Interviewer: The target is a protein from leotiomyceta, annotated as "Tat pathway signal sequence", and the binder is a nanobody.

Target sequence: MSPYAGGPSDEVDDAWHTLMSSISVRVTQEELEHNGNHRESVALPVGGGNMVWLGVFHQLHCLKMIRQMNYRDHYFSNQTEKAAKDMEVHINHCIEQLRQAVMCQPDTSFTTFVWTHSDPKPVLDVRRFERKCVDWSYFMEGVSSRVVSFEEVDELVNPYFNSTPKNA

Starting nanobody: QVQLVESGGGLVQAGGSLRLSCVVSGSSVRISSMGWYRQAPGKQRELVAAISSGGSTKYVDSVKGRFTISKDNAKKTVYLQMNSLKPEDTADYFCNLEDKMFEYLDVWGQGTQVTVSS

The predicted pose of the binder on its target:
């Protein structure tokens, strides 16, 4: 059973937390320009470079948020009205971002169907799920030196604000 | 679900001390920024002290030198040590956990009353 699957539990939450720990990475200004992206990104005040999220982690973040919204009474029950509204807007953007990503790189692997003794119509064969995938551990080795920790991100200060923002 | 539970409030004479505690319970959600706020009757809620996940602290000017915010990550607890208390420190004190970037959380405790008698 996947450590990411299921309802709320410490084990599932820890798995998602660990997966998302590499979401923020450092890139150079040259890399930003060569990525085909003309926009700037927030500069990191220590160590040089600019903070970005790689697309795959943005997509995984979106999946995490949608999963948690499915259990909103558990994850979001104590939110201010403003925070709850902001979350709904964000979830709608997450769904659209994921739709675009899925269509941008269409997976042409087959989902197959079987007959069962209990259903007059074809049933998805959930037992046959094979596909070629990137070695995720190898991918993460290539990214790990660039990771900006959650603690470092938490220390970022908006240069246009003179005080700690309050969201209540 | 993530919950914040404050404790340590009470009645104290001016010049005295209290230590407030805020325990974070629930899932293992990332905790980025925590703070103590206070609200006196008829006034708006104001920041008293904040501590980042990396340990950086901030204080409102009226409490600098008297109050100290600290945390114990192992116990998932944030503290406010309040020394040299004054009657004007009388208020309801609230703990807040905020993450606007990753978790989209803004969670408040129920509050604990601090009353400083003259």

Where is the site?

Designer: It is mostly helices and loops. The nanobody's CDR3 meets a hydrophobic patch around target Trp53 and Phe150, CDR2 faces the acidic target residues Asp154 and Glu155, and CDR1 lies near target His17. Numbering is sequential along each chain, not by an antibody scheme. Every structure and outcome here is predicted rather than measured. Each mutant is compared with the template, the best design so far.

Interviewer: What does p.Asp106Glu do in CDR3?

Designer: Asp106 hydrogen-bonds through its backbone to target Gln79. Predicted stability is about the same, so the template stays. Glu106 keeps that bond, probably because a backbone contact depends little on side-chain length.

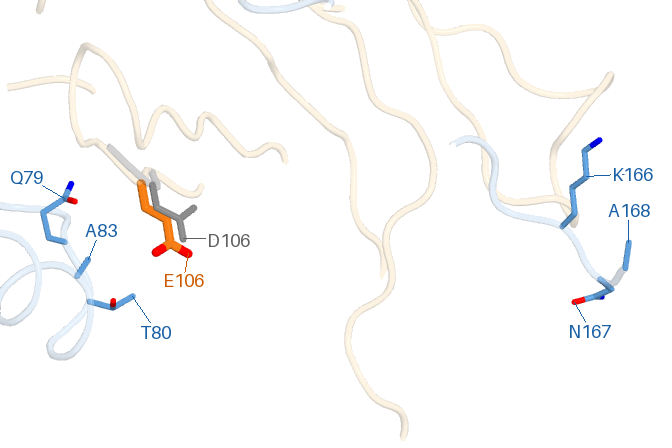
The p.Asp106Glu mutation, with the old side chain gray, the new one orange, and target residues including Gln79 and Thr80 blue. Dashes in these pictures mark polar contacts in a single prediction; a bond that most other predictions lack is treated as absent in the text.

Interviewer: And p.Ser53Arg + p.Lys100Asp + p.Glu103Asp?

Designer: Ser53 in CDR2 hydrogen-bonds to target Asp154. In CDR3, Lys100 has no steady partner, while Glu103 forms a salt bridge with target Lys64. The combination is predicted to destabilize the complex and is dropped. No reliable pose emerges. The shorter Asp103 may struggle to reach the lysine, but no mutation can be singled out.

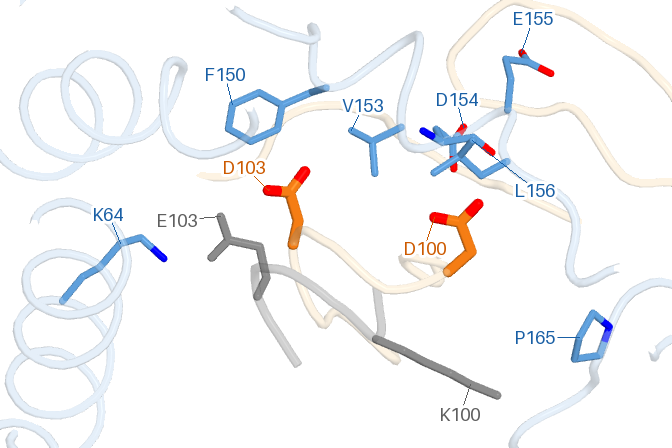
The p.Glu103Asp and p.Lys100Asp mutations laid onto the template's pose, with target Lys64, Asp154 and Glu155.

Interviewer: What about p.Gly26Leu in CDR1?

Designer: Gly26 makes no lasting contact with the target. The complex is predicted to be about as stable as before, and glycine stays. Leu26 only grazes target His74, apparently burying too little surface to matter.

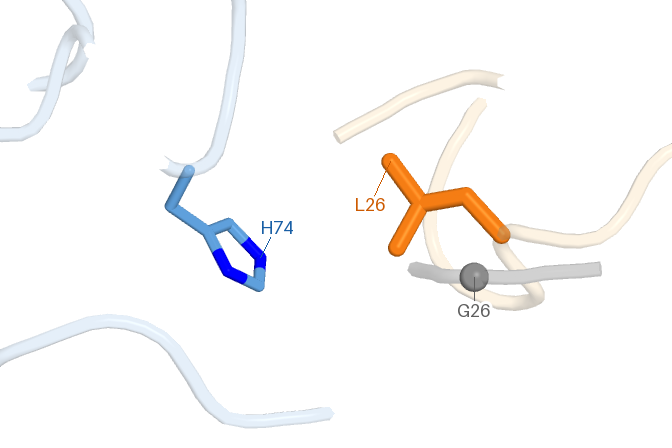
The p.Gly26Leu mutation beside target His74.

Interviewer: How does p.Arg30Lys + p.Ser32Asn + p.Ser56Asn fare?

Designer: In CDR1, Arg30 rests against target His17 and Phe150, and Ser32 brushes target Asp154. Ser56 in CDR2 hydrogen-bonds to target Glu155. Together the mutations are predicted to destabilize the complex, so none is kept. The pose is uncertain. Lysine keeps the charge but lacks arginine's flat guanidinium group, which may suit those rings, though either asparagine could also be responsible.

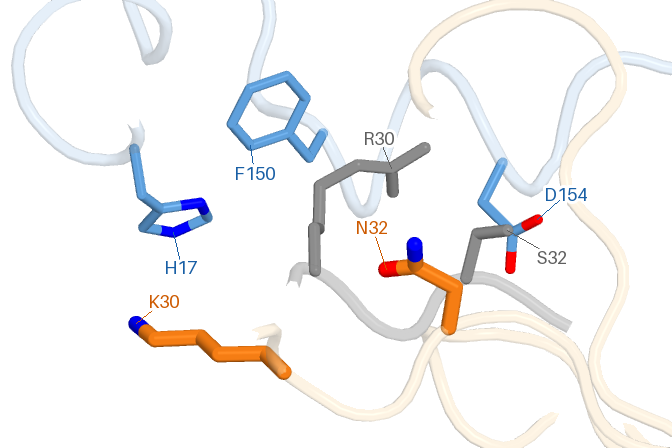
The p.Arg30Lys and p.Ser32Asn mutations laid onto the template's pose, with target His17, Phe150 and Asp154.

Interviewer: What happens with p.Ser52Arg?

Designer: Ser52 in CDR2 hydrogen-bonds to target Glu155. This mutation is predicted to stabilize the complex, and the mutant becomes the template. Arg52 lies along target Asp154 and Glu155 and bonds to the backbone of target Glu155 and Leu156. Binder Ser56 adds a backbone bond to that glutamate. A long, positive side chain plausibly suits this acidic stretch, reaching backbone oxygens that serine cannot.

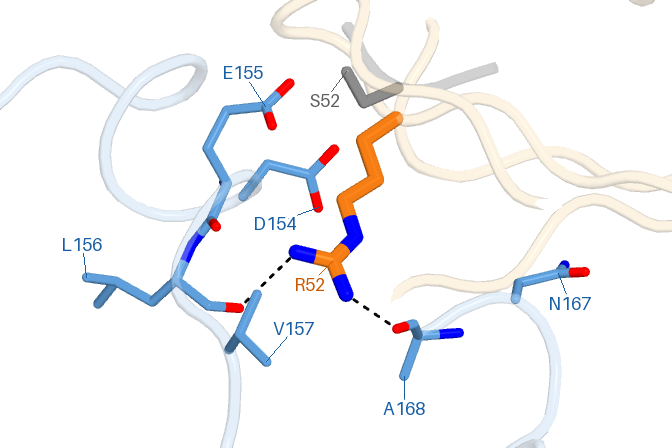
The p.Ser52Arg mutation with target Asp154, Glu155 and Leu156.

Interviewer: And p.Ser56Asp + p.Asn96Gly + p.Phe102Asp?

Designer: Ser56 bonds to target Glu155. In CDR3, Asn96 has no steady partner, while Phe102 nestles among target Ile23, Trp53, Phe150 and Val153. This set is predicted to destabilize the complex greatly and is discarded. There is no dependable pose, but burying a charge at 102 is probably costly, and Asp56 may repel the glutamate.

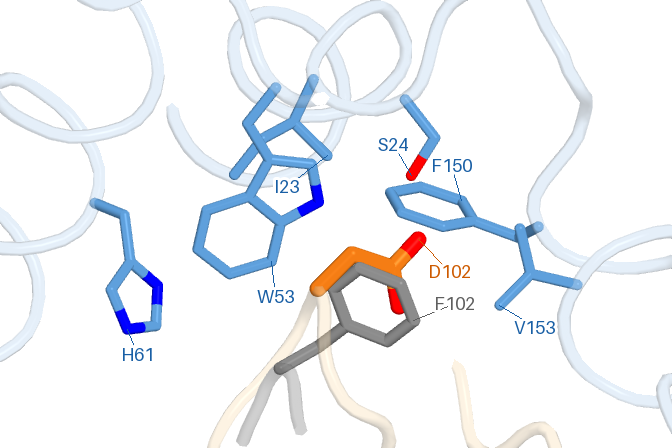
The p.Phe102Asp mutation with target Ile23, Trp53, Phe150 and Val153.

Interviewer: What about p.Gly54Ser + p.Phe102Asp + p.Tyr104Arg?

Designer: Gly54 in CDR2 bonds through its backbone to target Glu155. Phe102 fills the hydrophobic patch, and nearby Tyr104 sits against target His61, Met65, Met87 and His90. Strong destabilization is predicted, so the template stands. The nanobody cannot be placed reliably. Swapping two aromatic rings for charges is a likely cause, though Ser54 may contribute.

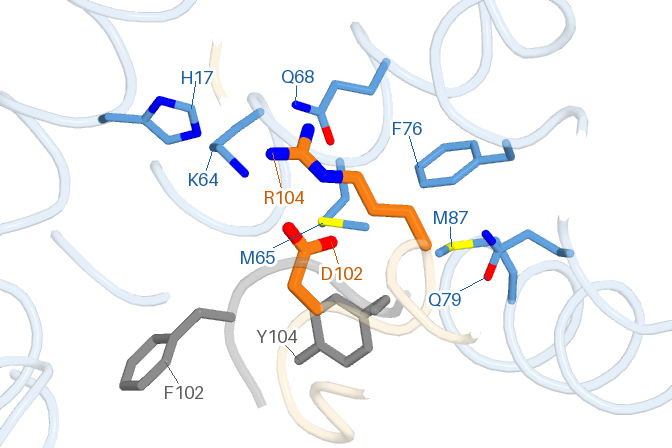
The p.Tyr104Arg and p.Phe102Asp mutations laid onto the template's pose, with target Lys64, Met65 and Met87.

Interviewer: What does p.Ser28Phe do in CDR1?

Designer: In this template, the Ser28 backbone bonds to target His17. Predicted stability hardly moves, and the mutation is not adopted. Phe28 leans on target Asp13 and Asp14. Binder Arg30 gains a salt bridge to target Asp154, while binder Arg52 loses its packing there and Ser53 its backbone bond. These changes may cancel out.

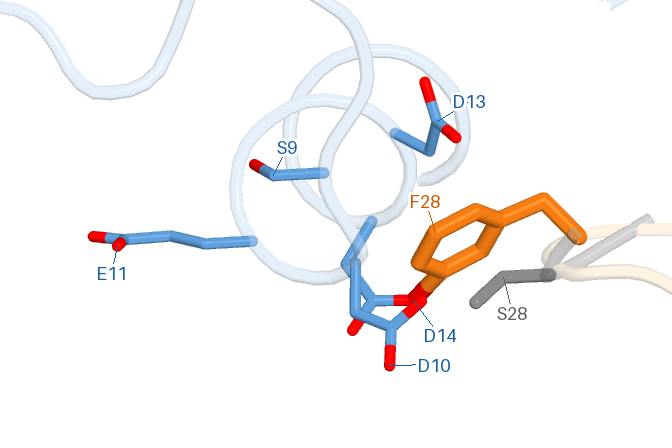
The p.Ser28Phe mutation with target Asp10, Asp13 and Asp14.

Interviewer: How about p.Ser27Ile + p.Val29Ile + p.Phe102Gln?

Designer: In CDR1, Ser27 skims target Asp10, Asp13 and His74, and Val29 skims target His17. Phe102 occupies the hydrophobic patch. The mutations are predicted to destabilize the complex severely and are set aside. Ile27 brushes target Tyr75, and Ile29 has no steady partner. Gln102 makes a backbone bond to target Lys64 but packs only against Phe150 in the patch. Binder Gly54 and Gly55 also lose their bonds to target Glu155. Lost hydrophobic packing is plausibly involved, although it is not isolated.

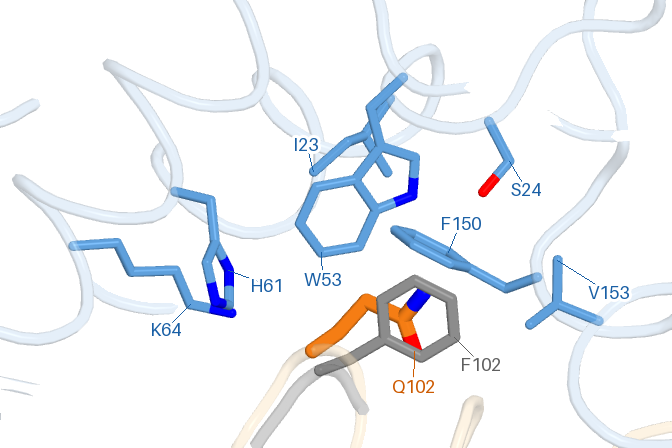
The p.Phe102Gln mutation with target Trp53, Lys64 and Phe150.

Interviewer: And p.Phe102Leu + p.Asp106Glu + p.Val107Phe, all in CDR3?

Designer: Phe102 sits in its patch, Asp106 bonds to target Gln79 and here pairs with target Lys166, and Val107 grazes target Asn78 and Gln79. The prediction is a destabilized complex, so the template is retained. Leu102 contacts target Ile23, Trp53, His61 and Phe150 but misses Val153. Glu106 adds target Thr80, Phe107 makes only glancing contacts, and binder Tyr104 loses target Met87. Leucine may replace the ring imperfectly, though the other mutations cloud that reading.

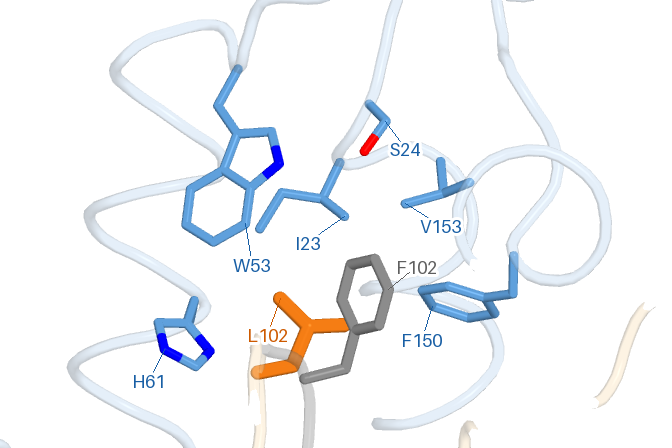
The p.Phe102Leu mutation with target Ile23, Trp53, His61 and Phe150.

Interviewer: What happens with p.Ser28Phe + p.Ile31Leu + p.Ser33Arg in CDR1?

Designer: Ser28 bonds to target His17, Ile31 has no steady contact, and Ser33 lightly touches target Asp154. The trio is predicted to stabilize the complex and joins Arg52 in the template. Phe28 rests on target Asp13, and the contacts around target Asp154 rearrange as they do with p.Ser28Phe alone. Since that mutation is neutral by itself, Leu31 or Arg33 presumably matters. Neither steadily touches the target, so the contacts leave the gain unexplained.

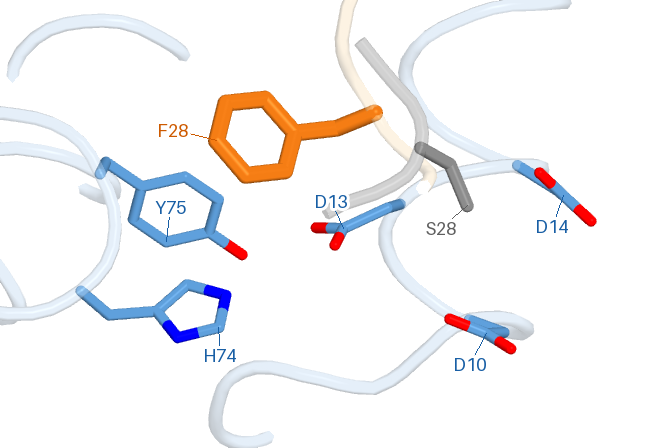
The p.Ser28Phe mutation with target Asp13, His74 and Tyr75.

Interviewer: What about p.Lys58Asn in CDR2?

Designer: Lys58 has no regular target partner. The mutation is predicted to leave stability essentially unchanged, so the template stays. Asn58 meets target Pro165 and binder Tyr104 gains a hydrogen bond to target His90, but binder Arg52 loses its bond to target Leu156, perhaps an even trade.

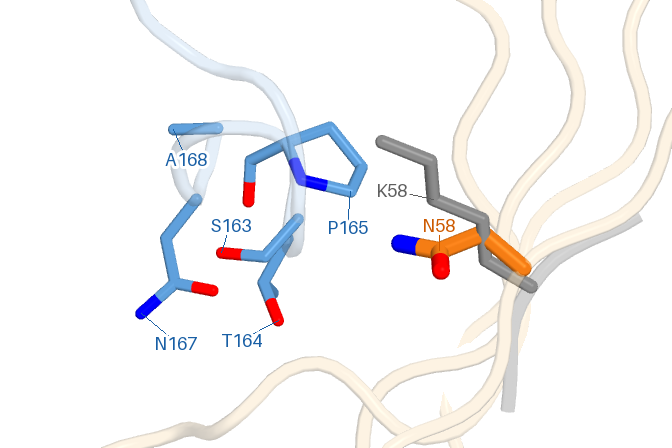
The p.Lys58Asn mutation with target Pro165, Asn167 and Ala168.

Interviewer: And p.Ser53Gly + p.Ser56Thr + p.Lys58Asn?

Designer: Ser53 bonds to target Asp154, Ser56 bonds to target Glu155, and Lys58 is unpartnered. Stabilization of the complex is predicted, and all three are carried forward. Gly53 makes only faint contacts, Thr56 preserves serine's bonds, and Asn58 lies against target Ala168. Binder Arg33 and Arg52 gain bonds to the backbone of target Ala168 and Asp154, respectively, and binder Phe28 reaches target His74. Asn58 alone is neutral, so glycine's flexibility or threonine's branching may help the loop settle.

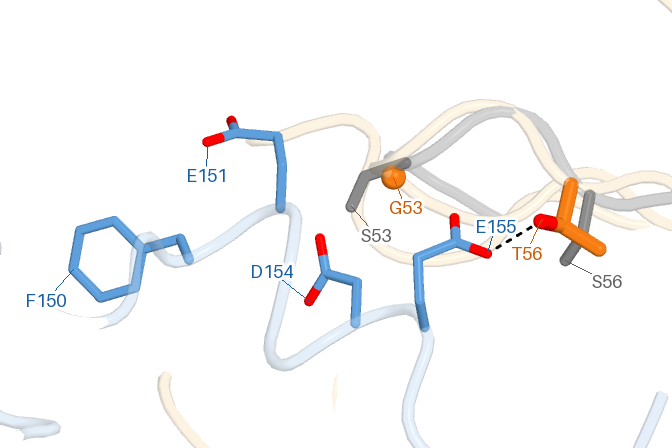
The p.Ser53Gly and p.Ser56Thr mutations with target Glu151, Asp154 and Glu155.

Interviewer: How does p.Phe28Tyr + p.Gly54Ser + p.Leu105Ile fare?

Designer: Phe28 touches target Asp13, His74 and Tyr75, the Gly54 backbone bonds to target Glu155, and Leu105 in CDR3 rests on target Phe76. These changes are predicted to destabilize the complex sharply and are not kept. Tyr28 contacts target Asp13 and His17, and Ile105 keeps leucine's partner. Ser54 bonds to target Glu155, but the backbone bonds from binder positions 54 to 56 vanish. That turn may need glycine, although the shifted ring at 28 could also matter.

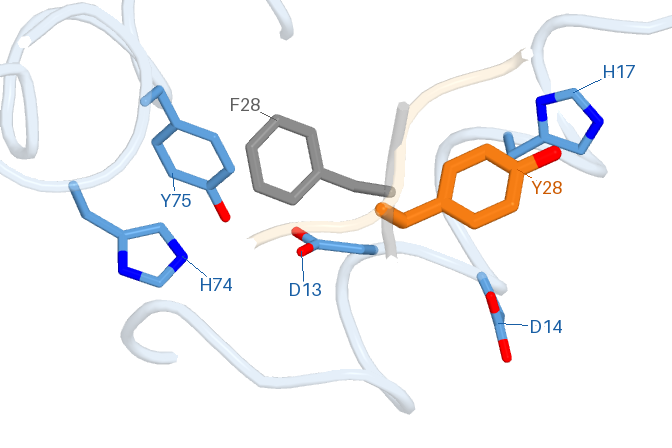
The p.Phe28Tyr mutation with target Asp13, His17, His74 and Tyr75.

Interviewer: What about p.Arg30Asn + p.Arg52Asn + p.Tyr104Ser?

Designer: Arg30 contacts target His17, Phe150 and Asp154. Arg52 bonds to the target backbone at Asp154, Leu156 and Asn167. Tyr104 packs against target Met65 and Met87 and hydrogen-bonds to target His61 and His90. The set is predicted to destabilize the complex heavily, leaving the template in place. No trustworthy pose results. All three replacements are shorter and probably cannot span the same gaps, but their separate effects are unknown.

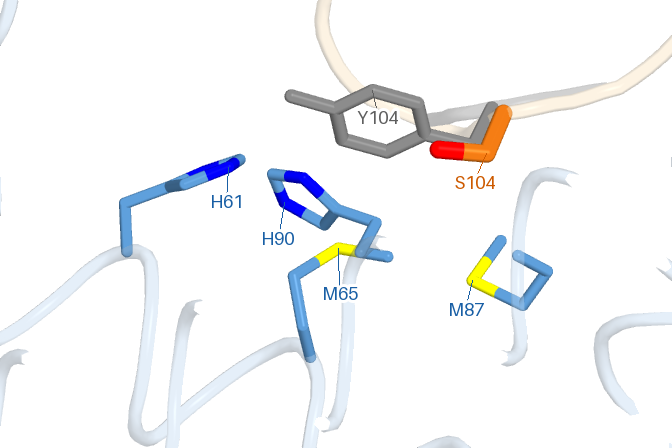
The p.Tyr104Ser mutation laid onto the template's pose, with target His61, Met65, Met87 and His90.

Interviewer: Which design is best overall?

Designer: The one carrying p.Ser28Phe + p.Ile31Leu + p.Ser33Arg + p.Ser52Arg + p.Ser53Gly + p.Ser56Thr + p.Lys58Asn. Its complex is predicted to be far more stable than the starting one, and its interface is modelled with confidence.

Final nanobody: QVQLVESGGGLVQAGGSLRLSCVVSGSFVRLSRMGWYRQAPGKQRELVAAIRGGGTTNYVDSVKGRFTISKDNAKKTVYLQMNSLKPEDTADYFCNLEDKMFEYLDVWGQGTQVTVSS

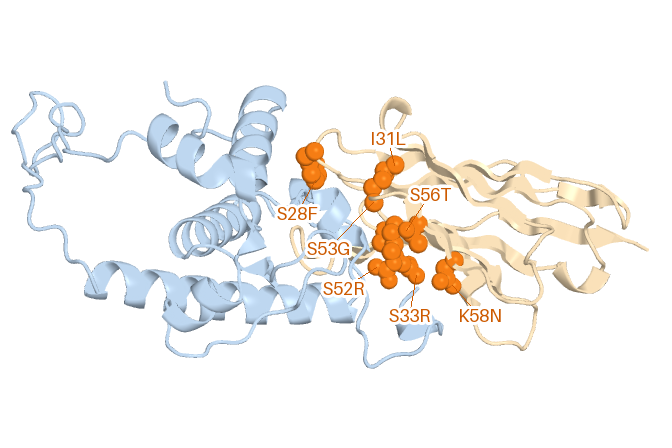
The whole final complex, with the target pale blue, the binder pale orange, and side chains that differ from the start as orange spheres.

Interviewer: What does this target want from a binder?

Designer: In CDR3, the predictions favor aromatic rings: Phe102 in the hydrophobic patch, alongside Met101, and Tyr104 among the target's histidines and methionines, with Glu103 reaching target Lys64. At target Asp154 and Glu155, they favor binder arginines at 30 and 52, a glycine-rich CDR2 turn offering backbone hydrogen bonds, and a small hydroxyl side chain at 56. Only Arg52 shows a predicted gain on its own.

They disfavor polar or charged residues at 102, losing the ring at 104, shortening those arginines and replacing Gly54, though each warning comes from mutants with several changes. Adding bulk at the edge, at binder position 26 or 28, makes little predicted difference by itself.